Engineer: The target is a SpoVT-AbrB domain-containing protein from Comamonadaceae.

Target sequence: MPTVTVSSKFQVVIPQTIREQMAIEPGARFSVVRHGKAIELIPVPTLEELQAELRGIPTDIVDDPERF

Starting antibody Fv, numbered sequentially along each chain: VH: QVQLQESGPGLVKPSQTLSLTCSFSGFSFKTGFSYVGWIRQPSGKGLEWLAHIDYTGSATYNPSLKSRLTISKDTSKNQVSLKITSVTAADTAVYFCARIRRIIYVLSSWGQGTLVTVSS VL: DIQMTQSTSSLSASVGDRVTITCRASQSILNDLNWYQQKPGKAVKLLIYWASKVHSGVPSRFSGSGSGTDYTLTISSLQQEDFATYFCQQNYYSAWTFGQGTKLEIK

Backbone model:
Amino acid sequence: MPTVTVSSKFQVVIPQTIREQMAIEPGARFSVVRHGKAIELIPVPTLEELQAELRGIPTDIVDDPERF
Amino acid sequence: QVQLQESGPGLVKPSQTLSLTCSFSGFSFKTGFSYVGWIRQPSGKGLEWLAHIDYTGSATYNPSLKSRLTISKDTSKNQVSLKITSVTAADTAVYFCARIRRIIYVLSSWGQGTLVTVSS
Amino acid sequence: DIQMTQSTSSLSASVGDRVTITCRASQSILNDLNWYQQKPGKAVKLLIYWASKVHSGVPSRFSGSGSGTDYTLTISSLQQEDFATYFCQQNYYSAWTFGQGTKLEIK
């Protein structure tokens, strides 16, 4: 299982095997959320799909920098 | 509008396998923004989380029940299923399915539940 | 596993009362604490998430507070439709667990 080390600037490199499995390209975007003790990277879909997923979420939560 | 509906056998005999299906609508299960999960409640008792699954089929199980649980999905049908093997009277409960919104990580919408009774 | 304890199983109150329901986690859960409302024969409703965030459509009389291991749900002026059973739940640790519930009854 690949492991990564957080840099002094809090950066990680997504391992190449995972980039290949998920077809991640430079410029790809992810939503980053905390689930308990885990950090989850959720691929951002098309704008239309993202808007559909955000319906009903209050704007103060979506825009809350304390949570993201 | 988000809706979830549980379907189950009503009555199951001890030692058999309990199978449940959750049919849902009003949200996409083709992207990474939702899990669908199962929670149960024995009569007059508290709630017990069982499992949840994402659109890729990646599943998380309650460790105390993991050996008896299988959760699966059929994304094209907007369905998620749960199997519990080797049931006993302790598995008698109302079974709920629910949507988990991954952005806020909570059980945001629940079905009304279906009663399953384990009895000879 | 993290145990969630609601020390009061049943609470009697009158319409208009201020009600608090407590929930204690056996270990710190970093505000990953949710509150749900259950009425007989009805789908469970999410009220509060992340300890203090009020879910869409939930009346403003409901609020949540707490941190670390100790959390509270407050109903500022109890209404007839608020008589129900209330559950806390943690999702900080991978085995999600619920409190045993507090039934709020008419006095």

Analyst: All structures and binding changes here are computed, not measured in the lab.

Engineer: Using H: and L: for the binder's heavy and light chains, take H:D54S in CDR-H2, where the aspartate has no stable target contact. Does the binder attach better?

Analyst: No, it is predicted to attach about as before. The pose shifts, but serine finds no lasting partner either. The starting design remains the reference for comparison.

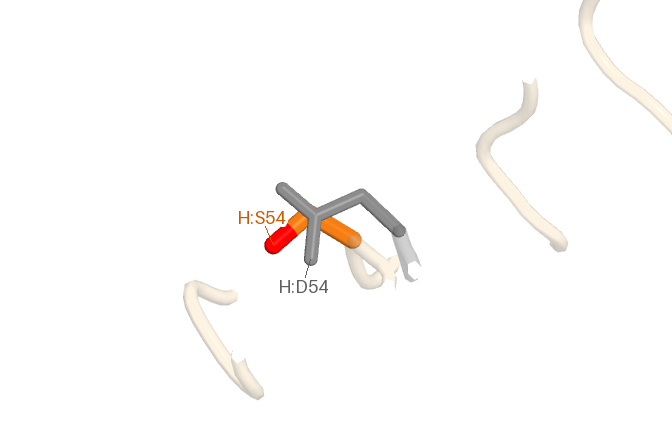
H:D54S is shown with the old side chain gray and the new one orange; target residues, blue in close-ups, are too distant to appear. These views use one predicted model apiece and draw its polar contacts as dashes; the description keeps to bonds found in a majority of the models.

Engineer: H:Tyr105 in CDR-H3 rests against target His35. What would you expect from H:Y105Q?

Analyst: Expect weaker binding. No reliable pose emerges, but glutamine probably cannot replace the broad aromatic face that meets the histidine.

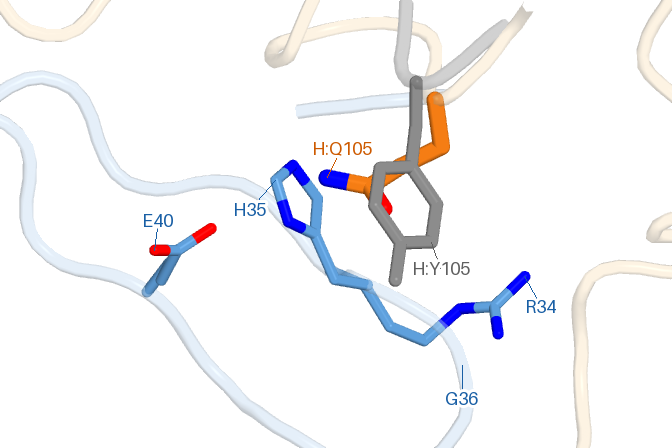
H:Y105Q is overlaid on the reference pose beside target Arg34, His35, Gly36 and Glu40.

Engineer: H:Arg101 in CDR-H3 hydrogen-bonds to the target backbone at Glu53 and Arg55 and touches Ile57. Is H:R101Y worth it?

Analyst: Probably not; binding is predicted to fall. The pose is uncertain, though tyrosine plausibly lacks arginine's ability to donate hydrogen bonds in several directions.

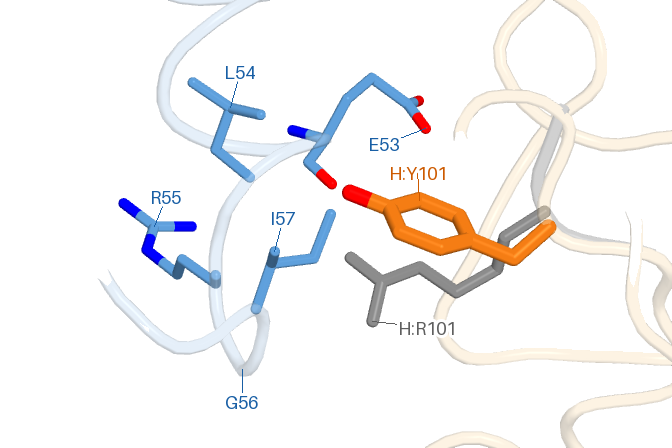
H:R101Y is overlaid on the reference pose beside target Glu53 through Ile57.

Engineer: L:Asp32 in CDR-L1 forms a salt bridge with target Arg34. After L:D32E, is binding more or less avid?

Analyst: Less avid, the prediction suggests, with no dependable pose. Glutamate keeps the charge, so its extra methylene may put the carboxylate out of position.

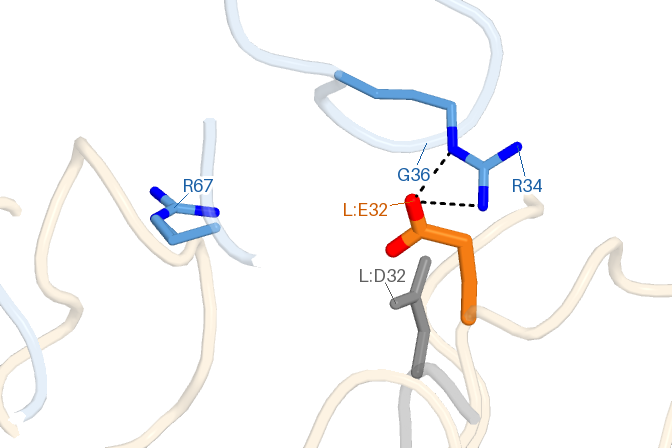
L:D32E is shown with target Arg34, Gly36 and Arg67.

Engineer: Nearby, L:Leu30 only grazes target Arg34. Does L:L30A make the binder attach better?

Analyst: No, modelled binding is about the same. The alanine's backbone hydrogen-bonds to Arg34, and L:Asp32 gains a salt bridge with target Arg67. The leucine side chain seems dispensable, but the substitution is not kept.

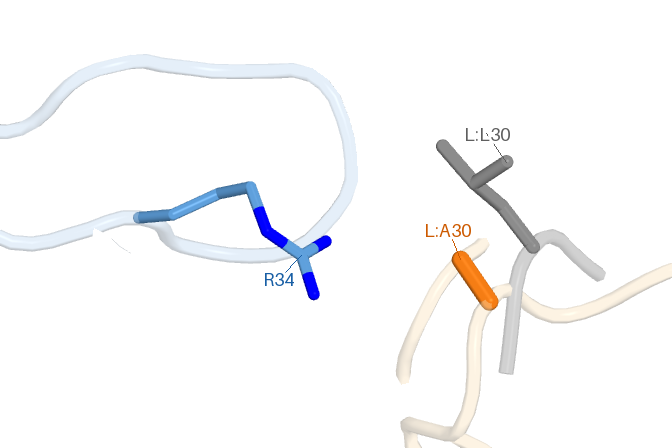
L:L30A is shown with target Arg34.

Engineer: H:Phe33 in CDR-H1 nestles against target Ile42, Pro45, Leu50 and Glu53. What should I expect from H:F33Y?

Analyst: Expect roughly unchanged binding. Tyrosine keeps those contacts and hydrogen-bonds to target Ser31 and the Pro43 backbone, while H:Ile103 reaches target Leu54. The shared ring probably does the work, and the new bonds may only repay the cost of taking the hydroxyl out of water.

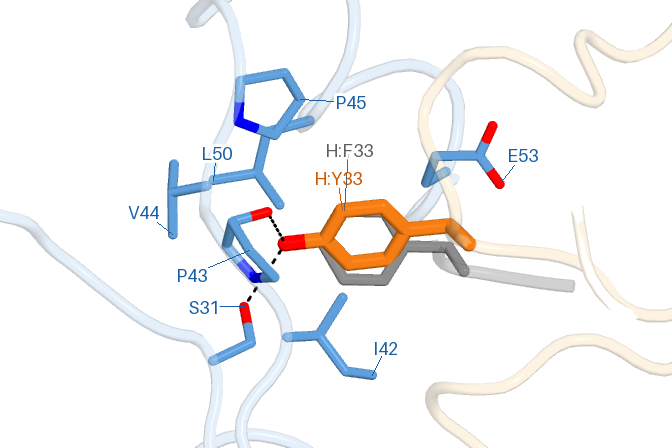
H:F33Y is shown with target Ser31, Ile42 through Pro45, Leu50 and Glu53.

Engineer: I'm thinking about L:Y93S in CDR-L3, where the tyrosine lies against target Lys37. Worth it?

Analyst: Not for binding; no real change is expected. Serine gives up that contact and merely brushes target His35, suggesting that the ring contributes little.

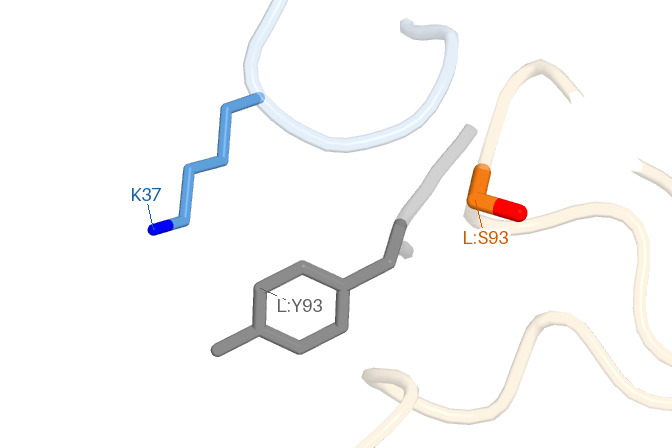
L:Y93S is shown with target Lys37.

Engineer: Back to L:Asp32 and its salt bridge with target Arg34. Does the L:D32Q variant bind more or less avidly?

Analyst: Far less avidly, by prediction, and it cannot be placed reliably. Glutamine is both longer and neutral, so it probably sacrifices the charge attraction as well as the fit.

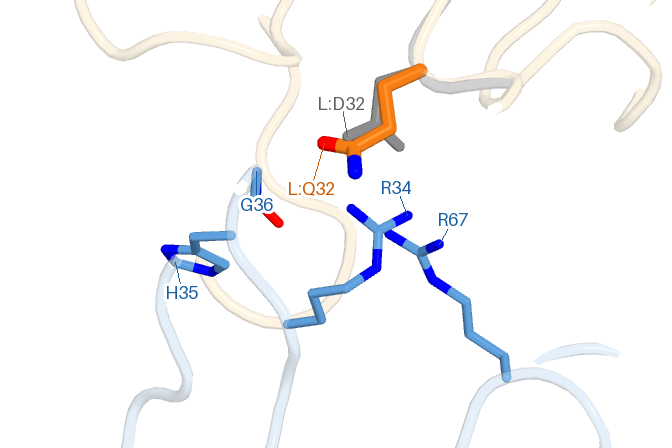
L:D32Q is overlaid on the reference pose beside target Arg34, His35, Gly36 and Arg67.

Engineer: Does the binder attach better if L:D32Y replaces that same bridging aspartate?

Analyst: No, it is predicted to attach much less well. Its contacts are unresolved, but a bulky neutral ring cannot form the salt bridge and may crowd the site.

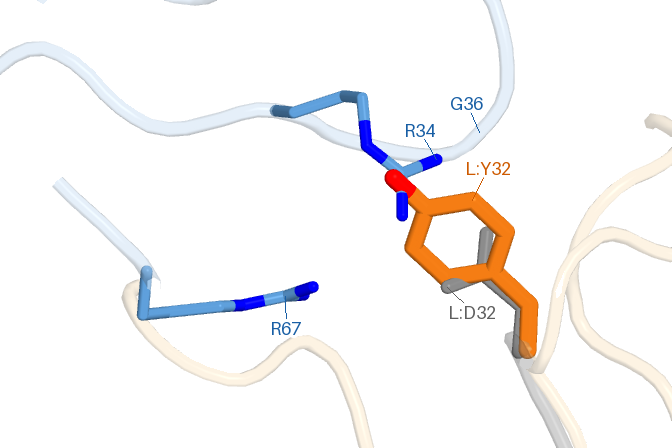
L:D32Y is overlaid on the reference pose beside target Arg34, Gly36 and Arg67.

Engineer: L:His55 in CDR-L2 makes no consistent contact with the target. What would you expect from L:H55Y?

Analyst: Expect stronger binding, probably; this variant becomes the reference. Tyrosine has no consistent contact either, although H:Phe33 now touches target Val44. The local contacts don't explain the gain, which may be indirect.

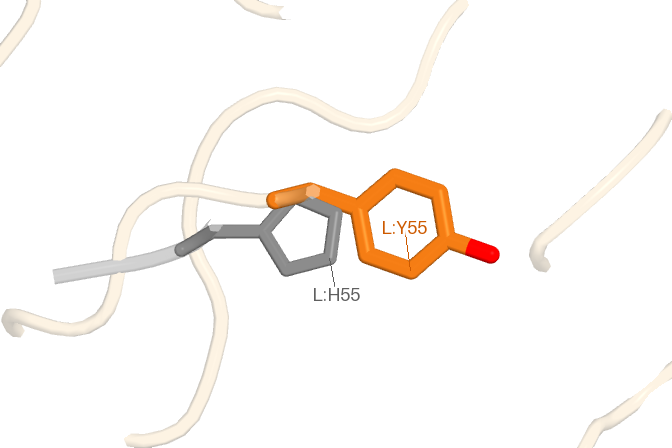
L:H55Y is shown with no target residue near enough to draw.

Engineer: In this reference, the framework residue L:Tyr49 only skims target Ile57 and Pro58. Is L:Y49V worth adding?

Analyst: Probably, yes. A large gain in binding is predicted, and the substitution joins L:H55Y in the reference. Valine sits against target Ile61. H:Phe33 picks up target Pro45 and Glu49, and H:Arg101 gains a salt bridge with target Glu53, though H:Ile103 loses target Ile57. Tyrosine also touches Ile61 in the starting design, so that contact alone is an unlikely explanation. The compact side chain may let the whole interface settle better.

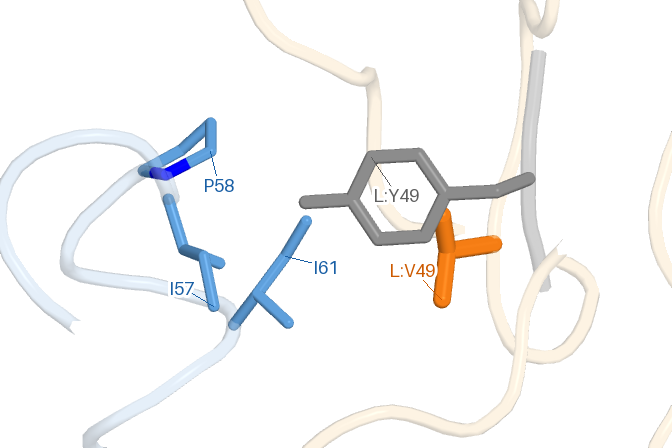
L:Y49V is shown with target Ile57, Pro58 and Ile61.

Engineer: H:Arg102 in CDR-H3 forms a salt bridge with target Glu40, leans on Ile42 and hydrogen-bonds through its backbone to His35. After H:R102A, is binding more or less avid?

Analyst: More avid, according to the prediction, so this is carried into the reference too. Alanine keeps only the backbone bond. H:Tyr35 gains contact with target His35 and H:Ile103 regains target Ile57, while H:Phe33 loses target Pro45. The long arginine may cost more in crowding or lost flexibility than its salt bridge returns.

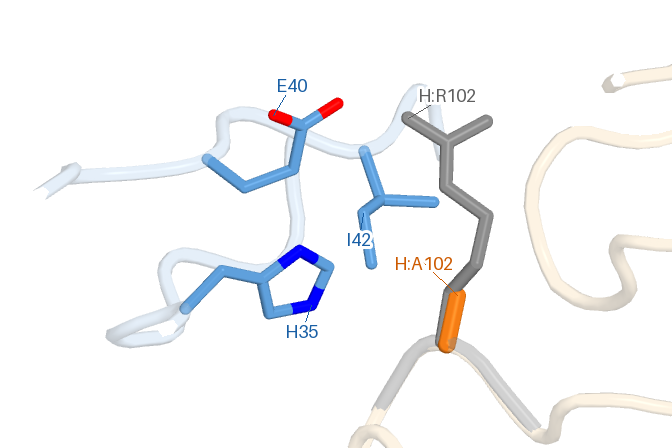
H:R102A is shown with target His35, Glu40 and Ile42.

Engineer: L:Tyr55 now rests on target Pro58. Does the binder attach better after L:Y55Q?

Analyst: No, it attaches less well in the prediction, so tyrosine stays. Glutamine hardly reaches target Pro58 and Ile61, and L:Ser56 loses Pro58. On the heavy chain, H:Tyr55 gains target Pro43, but H:Asp54 approaches the like-charged target Glu40. A large aromatic ring may support this edge of the interface better than glutamine or histidine does.

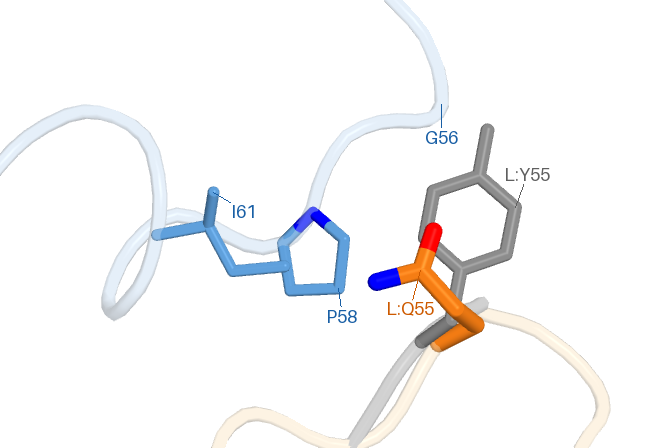
L:Y55Q is shown with target Gly56, Pro58 and Ile61.

Engineer: L:Asp32 now pairs with both Arg34 and Arg67 on the target. What should I expect from L:D32H?

Analyst: Expect much weaker binding. There is no trustworthy pose, but histidine offers no negative charge and is presumably a poor partner for the arginines.

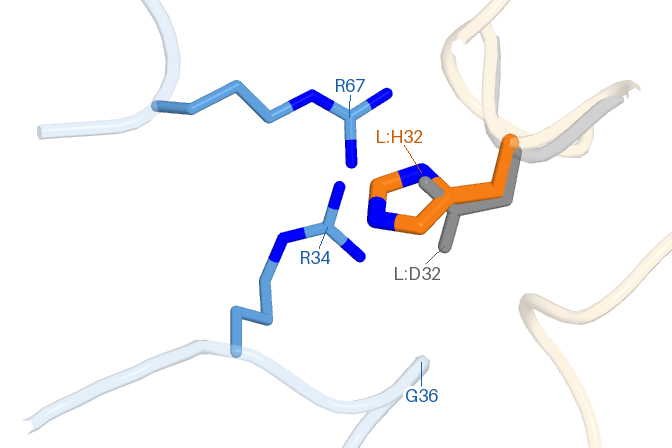
L:D32H is overlaid on the reference pose beside target Arg34, Gly36 and Arg67.

Engineer: H:Arg101 now hydrogen-bonds to the target backbone at Glu53 and Gly56, forms a salt bridge with Glu53 and lies against Gly56 and Ile57. Is H:R101Y worth it in this setting?

Analyst: Probably not; binding is predicted to fall sharply. Tyrosine keeps the Glu53 backbone bond and touches Glu53 and Ile57, but the salt bridge and Gly56 contacts disappear. H:Phe33 loses target Val44, H:Asp54 nears target Glu40, and H:Tyr55 gains target Pro43. Both settings suggest that arginine's hydrogen bonding matters, and here its charge probably does too.

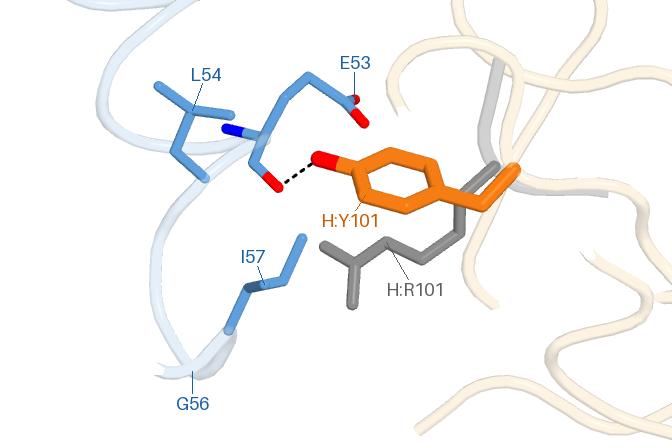
H:R101Y is shown with target Glu53, Leu54, Gly56 and Ile57.

Engineer: With L:Asp32 bridging target Arg34 and Arg67, does L:D32Y make this reference bind more or less avidly?

Analyst: Far less avidly, as modelled, and again without a settled pose. The gains elsewhere apparently cannot make up for losing this carboxylate.

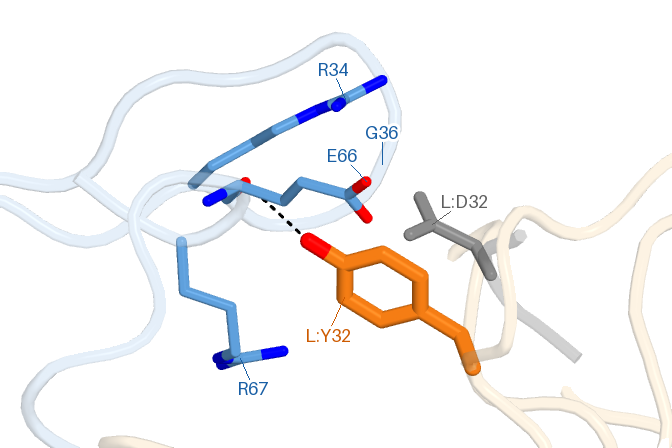
L:D32Y is shown with target Arg34, Gly36, Glu66 and Arg67.

Engineer: Which variant ranks highest overall?

Analyst: The one carrying L:H55Y/L:Y49V/H:R102A. It is predicted to bind far better than the start, with a confidently modelled interface.

Its sequence: VH: QVQLQESGPGLVKPSQTLSLTCSFSGFSFKTGFSYVGWIRQPSGKGLEWLAHIDYTGSATYNPSLKSRLTISKDTSKNQVSLKITSVTAADTAVYFCARIRAIIYVLSSWGQGTLVTVSS VL: DIQMTQSTSSLSASVGDRVTITCRASQSILNDLNWYQQKPGKAVKLLIVWASKVYSGVPSRFSGSGSGTDYTLTISSLQQEDFATYFCQQNYYSAWTFGQGTKLEIK

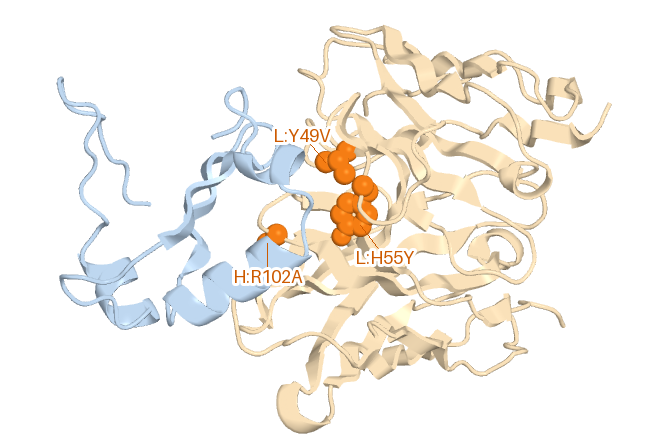
The final complex shows the target in pale blue, the binder in pale orange and the side chains that differ from the start as orange spheres.

Engineer: So what does this target want from a binder?

Analyst: The predictions favor a short acid, L:Asp32, facing target Arg34 and Arg67, and an arginine, H:Arg101, engaging target Glu53 and the nearby backbone. They also favor aromatic rings: H:Tyr105 on target His35 and L:Tyr55 by target Pro58. Phenylalanine and tyrosine serve about equally at H:33, against the hydrophobic patch around target Ile42 and Leu50.

Smaller side chains are favored at L:49, where valine meets target Ile61, and at H:102, where alanine retains the backbone bond to target His35. H:Arg99 pairs with target Glu53, and L:Trp50 covers target Ile61, Arg67 and Phe68, but no variant tests their importance. H:54, L:30 and L:93 accept the small residues tried, with little predicted effect.

The predictions argue against lengthening or neutralizing L:Asp32, putting tyrosine at H:101, or trading the rings of H:Tyr105 and L:Tyr55 for glutamine.